The surface this binder covers is an exposed helix, where acidic side chains surround a tyrosine, together with the neighbouring strands and loops. It belongs to an archease domain-containing protein from Chloroflexota, and the sequence may be just one domain of it.

Target sequence: METPFKIIDHTADIGIAVNGATLQQLFENAAIGLFNLIIDSSTLEDYTEYPISISSTNRESLLIDWLNELIYVYEVEHIVFKRFTITIFSDTHLESLCFGDFLDNKRHLIKREVKAATYHMLSITNDSDGFHATIIFDI

The starting design, a 63-residue minibinder with two helices: RKSYEEAAEEFREKISDLYEYLREMKDKGYSKEEVYEIFRKYHSELREFREYYYYYYYYPRRR

Backbone model:
Amino acid sequence: METPFKIIDHTADIGIAVNGATLQQLFENAAIGLFNLIIDSSTLEDYTEYPISISSTNRESLLIDWLNELIYVYEVEHIVFKRFTITIFSDTHLESLCFGDFLDNKRHLIKREVKAATYHMLSITNDSDGFHATIIFDI
Amino acid sequence: RKSYEEAAEEFREKISDLYEYLREMKDKGYSKEEVYEIFRKYHSELREFREYYYYYYYYPRRR
Repeated sequence: METPFKIIDHTADIGIAVNGATLQQLFENAAIGLFNLIIDSSTLEDYTEYPISISSTNRESLLIDWLNELIYVYEVEHIVFKRFTITIFSDTHLESLCFGDFLDNKRHLIKREVKAATYHMLSITNDSDGFHATIIFDI
Repeated sequence: RKSYEEAAEEFREKISDLYEYLREMKDKGYSKEEVYEIFRKYHSELREFREYYYYYYYYPRRR
């Protein structure tokens, strides 16, 4: 006998666990993780360069603003990023050169839509192995 | 009256609508700065609205 109901697994969320030897590297690796959720990175070239500069009130809001800025550029400018070099970094400000490719449905294999990075369960921790965070995205 | 799931779905629909609107602005010839300004304004408002619903409706019931 099957159950009288079906649980709809509405997985509106997906997450990544991110690590970095430094907080700056954590931010770079978070961006790499984001685009690995969106697209098969093996289909990407890094033909184009896009500068980003953002300021926020603390390192947690900076991380979320960083990822949401990247999603914005992907959604509006149609650039898919593969590589990130943060050139200026503090708890409240970053500047990065972001390297990627213009979205091309013939060359690129999109994996999923990622609509926003969220503050859900966000905690940046630091221990002897470096910095760590879990980031939950709306999909 | 809204549940967490309803608020999350509403947010996702509105953010998708926002991106469509921003792309339409770009196609109509608005400057990059004009499009970005609209993004910053409305995305922040939508995110705060979603976090309000998440905080008050989902977080307590998670227990």

All structures and outcomes here come from prediction, with nothing measured. Each trial is compared with the parent, meaning the best design so far, and mutations are always in the binder.

Trial 1 combines S16I and Y58R. S16, in the first helix, only grazes target E113 and K115, while Y58, in the second, rests against target H120. In this variant, the predicted interaction is greatly weakened. No reliable binding pose emerges, so the contacts cannot say which mutation is responsible.

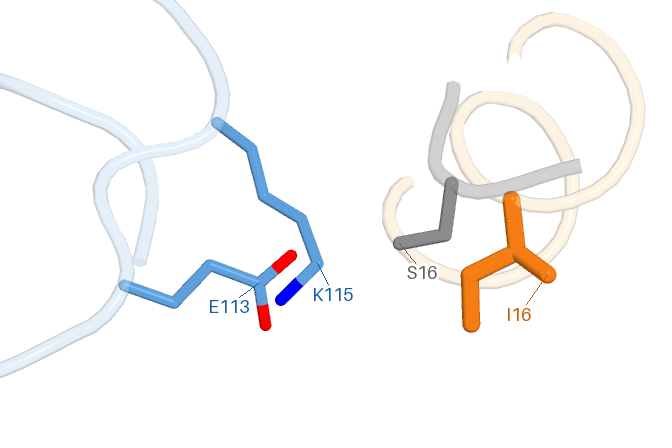
S16I overlaid on the parent's pose near target E113 and K115, with the old side chain gray, the new one orange and target residues blue. Here and below, any dashes link polar atoms that lie close in one sampled model; the description keeps to bonds found in a majority of the models.

Trial 2 is H43R, at a second-helix histidine that lies against target N68. For H43R, predicted binding is lower. The arginine trades that contact for a salt bridge with target E69, which suggests that a ring beside N68 is worth more than an extra charge pair.

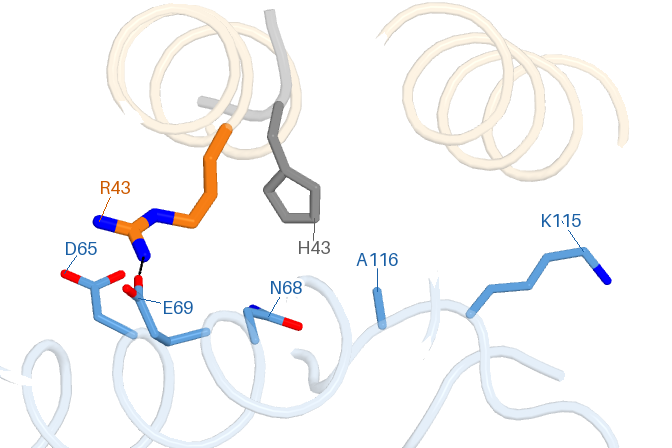
H43R with target D65, N68 and E69.

Trial 3 is R47M, one turn further along, where the arginine pairs with target D65 and touches target Y119. Predicted affinity improves over the parent, and R47M is carried forward. Methionine gives up the salt bridge and sits against target T118 and Y119. A flexible nonpolar chain probably suits this aromatic patch, since it has no charge to pull away from water.

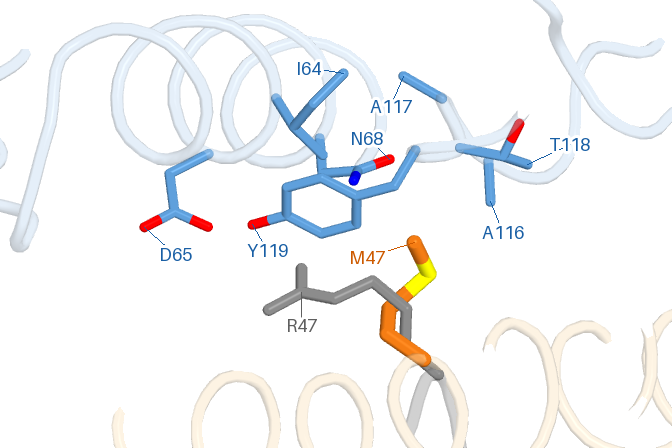
R47M with target D65, T118 and Y119.

Trial 4 pairs Y19R with R23K in the first helix. Y19 nestles among target I71, Y72 and E75, and R23 touches target V76 while holding E75 by a salt bridge and a hydrogen bond to its backbone. The modelled interaction is much weaker, and the binder cannot be placed with confidence. Losing either the ring or arginine's branched hydrogen-bonding group could account for it.

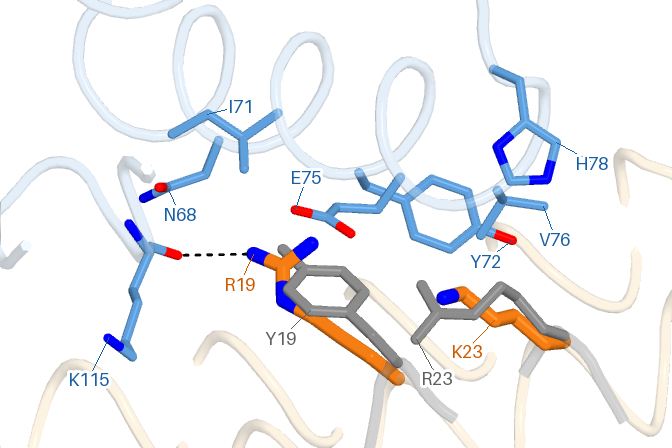
Y19R and R23K with target I71, Y72, E75 and V76.

Trial 5 is Y36R. This second-helix tyrosine lies against target E69 and Y72, hydrogen bonding to E69 and, through its own backbone, to Y72. Computed binding is about steady, and the parent stays. Arginine keeps the Y72 contacts, forms a salt bridge with E69 and hydrogen bonds to target Y50. These polar contacts, with some shifts elsewhere, may roughly offset the lost ring.

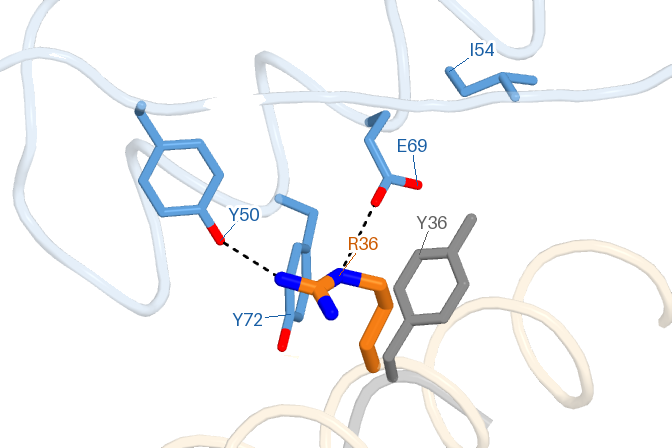
Y36R with target Y50, E69 and Y72.

Trial 6 makes R23S and F39P. R23 engages target E75 and V76, and F39, in the second helix, leans on target Y72. Predicted affinity falls far below the parent's, with no dependable pose. Proline probably disrupts the helix, and serine is likely too short to reach E75, but the two effects are not separated.

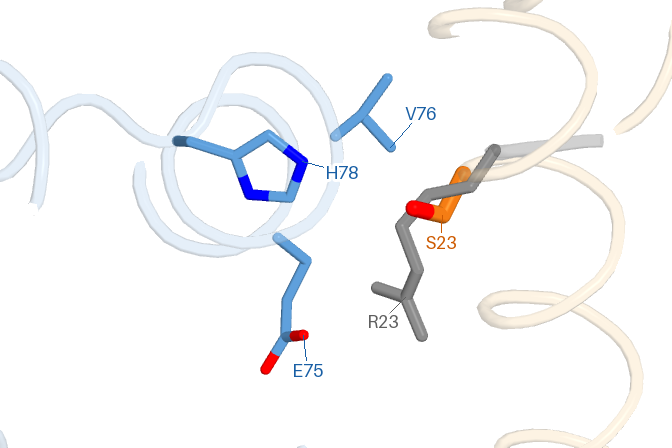
R23S overlaid on the parent's pose, with target E75, V76 and H78.

Trial 7 joins R12N to H43F. R12, in the first helix, touches target K115 and I139, and H43 touches target N68. In this variant, the computed interaction is sharply weakened. There is no trustworthy pose to inspect, so this trial alone cannot distinguish the shorter side chain at 12 from the less polar ring at 43.

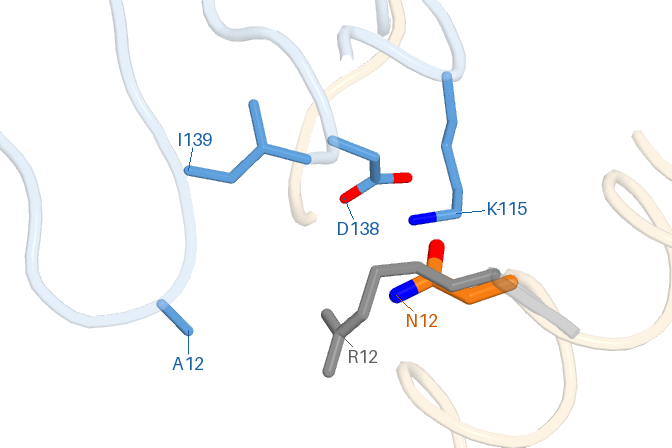
R12N overlaid on the parent's pose, with target K115, D138 and I139.

Trial 8 makes E51A and Y54D, late in the second helix. E51 contacts target Y119 and hydrogen bonds to its backbone, while Y54 rests on target H120. For this pair, predicted binding is higher, and both mutations enter the parent. A51 has no lasting contact, whereas D54 both touches H120 and hydrogen bonds to it. A carboxylate is a plausible partner for histidine, though removing the charge at 51 may also contribute.

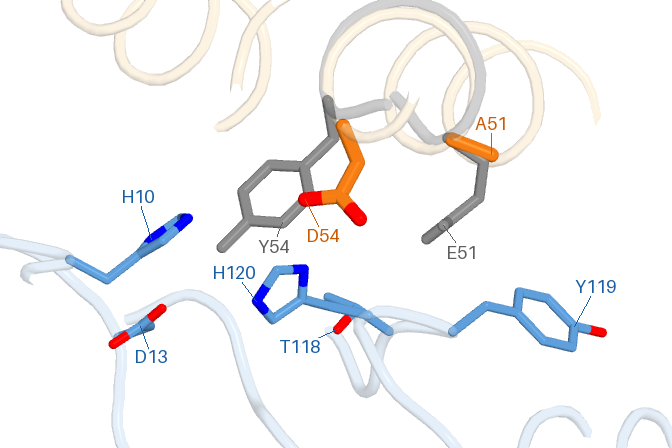
Y54D and E51A with target Y119 and H120.

Trial 9 combines I15V and P60I. I15, in the first helix, meets target K115, and P60, in the tail, has no persistent target contact. Predicted affinity is essentially retained, and the parent is unchanged. Valine still reaches K115 and I60 stays unengaged, so the interface apparently notices little difference.

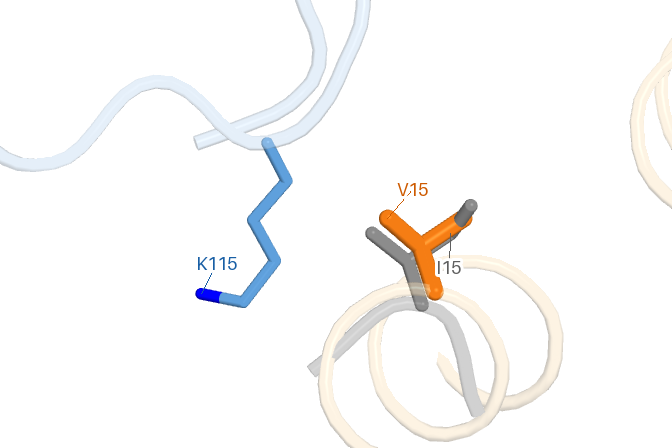
I15V with target K115.

Trial 10 brings back Y36R along with the reversion M47R. Y36 engages target E69 and Y72, and M47 lies on target Y119. In this variant, the modelled interaction is weakened. R47 regains its salt bridge with target D65 and touches I64 and Y119. R36 pairs with target E69 and E77, and binder K32 also pairs with E77, while binder K26 loses its bridge to it. The reversion undoes an earlier gain, but the reshuffle around E77 may cost something too.

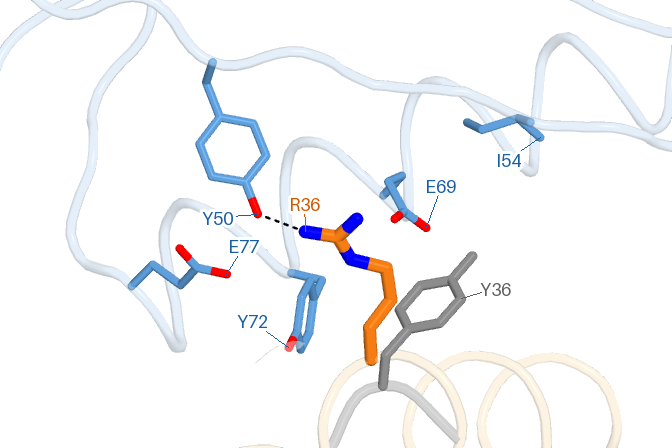
Y36R with target Y50, E69, Y72 and E77.

Trial 11 makes A51Q and Y58D. A51 has no regular partner, and Y58 sits against target H10 and H120. Computed binding is higher, so both mutations are kept. Q51 restores contact with target Y119, while D58 makes no stable contact. The gain could come from a neutral side chain reaching Y119, or from aspartate balancing the binder's arginine-rich tail, and neither mutation is tested alone.

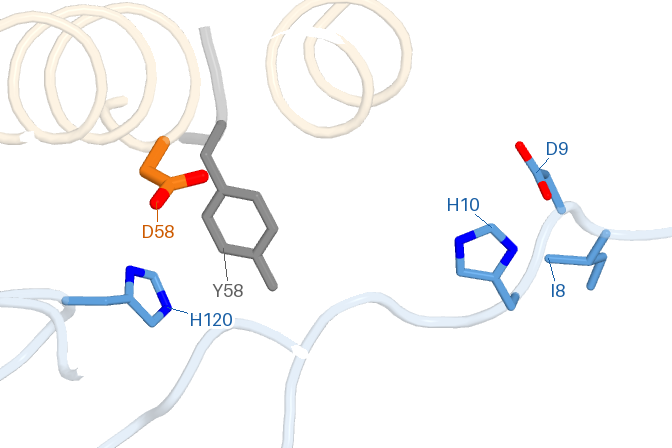
Y58D with target H10 and H120.

Trial 12 changes two first-helix neighbours with L22I and R23P. L22 fits against target Y72 and V76, and R23 holds target E75. Predicted affinity drops steeply from the parent's, leaving no credible pose. Proline is the likelier cause, since it removes the charge and a backbone hydrogen bond of the helix, although the branched isoleucine may add to the damage.

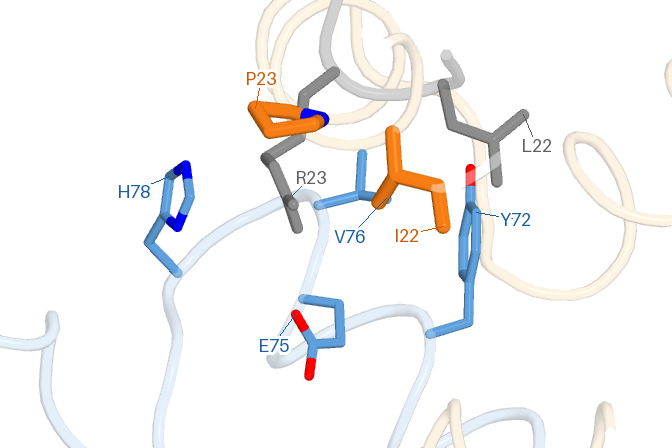
R23P and L22I overlaid on the parent's pose, with target Y72, E75 and V76.

Trial 13 pairs Y42L with H43F. Y42 has no consistent target contact, and H43 meets target N68. In this variant, the predicted interaction is about preserved, and the parent stays. F43 touches target N68 and A116 and L42 remains unengaged, while binder Y19 exchanges its contact with target Y72 for a hydrogen bond to the K115 backbone. Phenylalanine seems acceptable at 43, which points to R12N in trial 7, although that trial has a different parent.

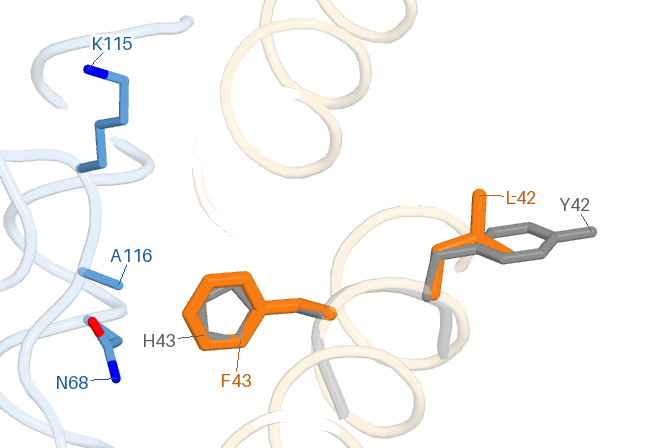
H43F and Y42L with target N68, K115 and A116.

Trial 14 combines L22A and Y42L. Of the two old residues only L22 contacts the target, at Y72 and V76. For this pair, modelled binding is lower. Alanine merely brushes V76, and target Y72 also loses its contact with binder V35 and its hydrogen bond to the Y36 backbone. Since Y42L is tolerated in trial 13, the missing leucine bulk is the probable cause.

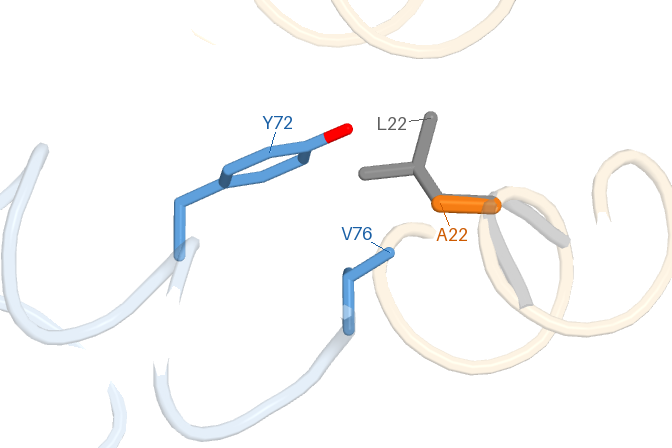
L22A with target Y72 and V76.

Trial 15 tests Y36R alone on the current parent, again replacing the ring that meets target E69 and Y72. Predicted affinity is diminished. As in trial 10, binder R36 and K32 both form salt bridges with target E77, and binder K26 loses its own. That exchange is absent from the neutral result in trial 5, so competition for E77 may explain the difference.

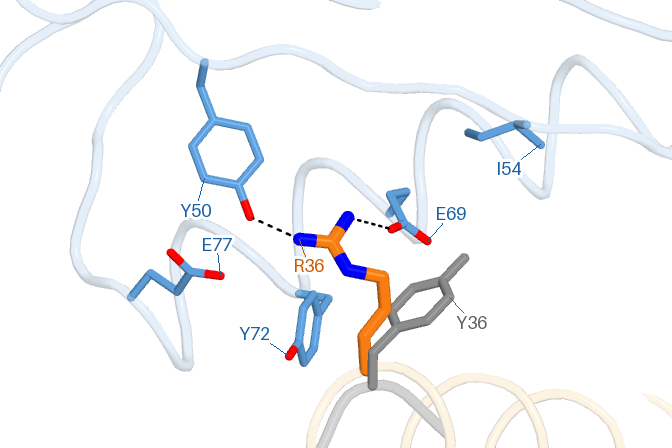
Y36R with target Y50, I54, E69, Y72 and E77.

Trial 16 makes L22A and K32R. L22 sits on target Y72 and V76, while K32, early in the second helix, only skims target Y72 and E77. In this variant, the computed interaction is weakened. R32 gains a salt bridge with E77, but A22 hardly reaches V76 and binder V35 again loses Y72. The new charge pair apparently cannot make up for the loosened hydrophobic cluster.

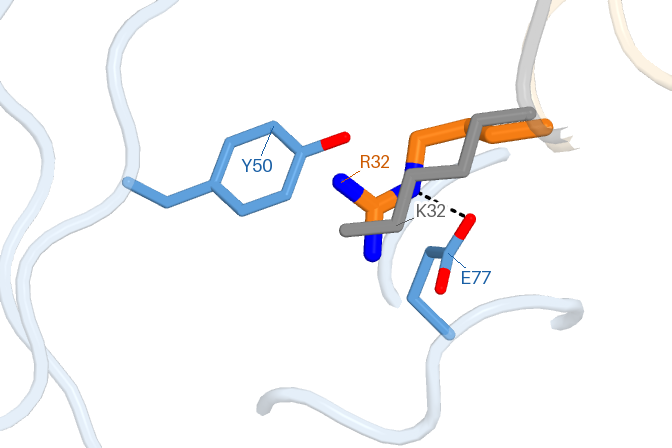
K32R with target Y50 and E77.

The best design overall comes from trial 11. It carries R47M, E51Q, Y54D and Y58D relative to the start, has a confidently modelled interface, and is predicted to bind far better than the starting design.

Final sequence: RKSYEEAAEEFREKISDLYEYLREMKDKGYSKEEVYEIFRKYHSELMEFRQYYDYYYDYPRRR

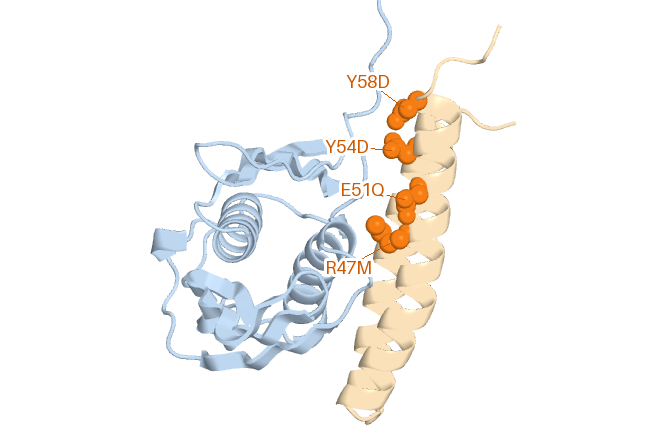
The final complex, with the target pale blue, the binder pale orange and side chains that differ from the start as orange spheres.

For this target, the predictions favor a hydrophobic and aromatic cluster around target Y72, built from binder Y19, L22, V35, Y36 and F39, with a full-sized leucine at 22. Beside it, binder R23 and K26 supply positive charges for target E75 and E77. Binder F11, R12, I15 and R50 cover the region around target K115, A116 and D138, where valine also serves at 15 and a long side chain seems to matter at 12. Position 43 suits a ring, histidine or phenylalanine, against target N68. Along target Y119 and H120, the favored set is methionine at 47, glutamine at 51 and aspartate at 54, accompanied by aspartate at 58, though only the methionine's benefit is isolated.

The predictions argue against arginine at 43 or 47, shrinking L22, and crowding target E77 with an arginine at 36. Prolines within the helices and replacements of R12, Y19 or R23 also look best avoided, bearing in mind that this evidence comes entirely from paired mutations.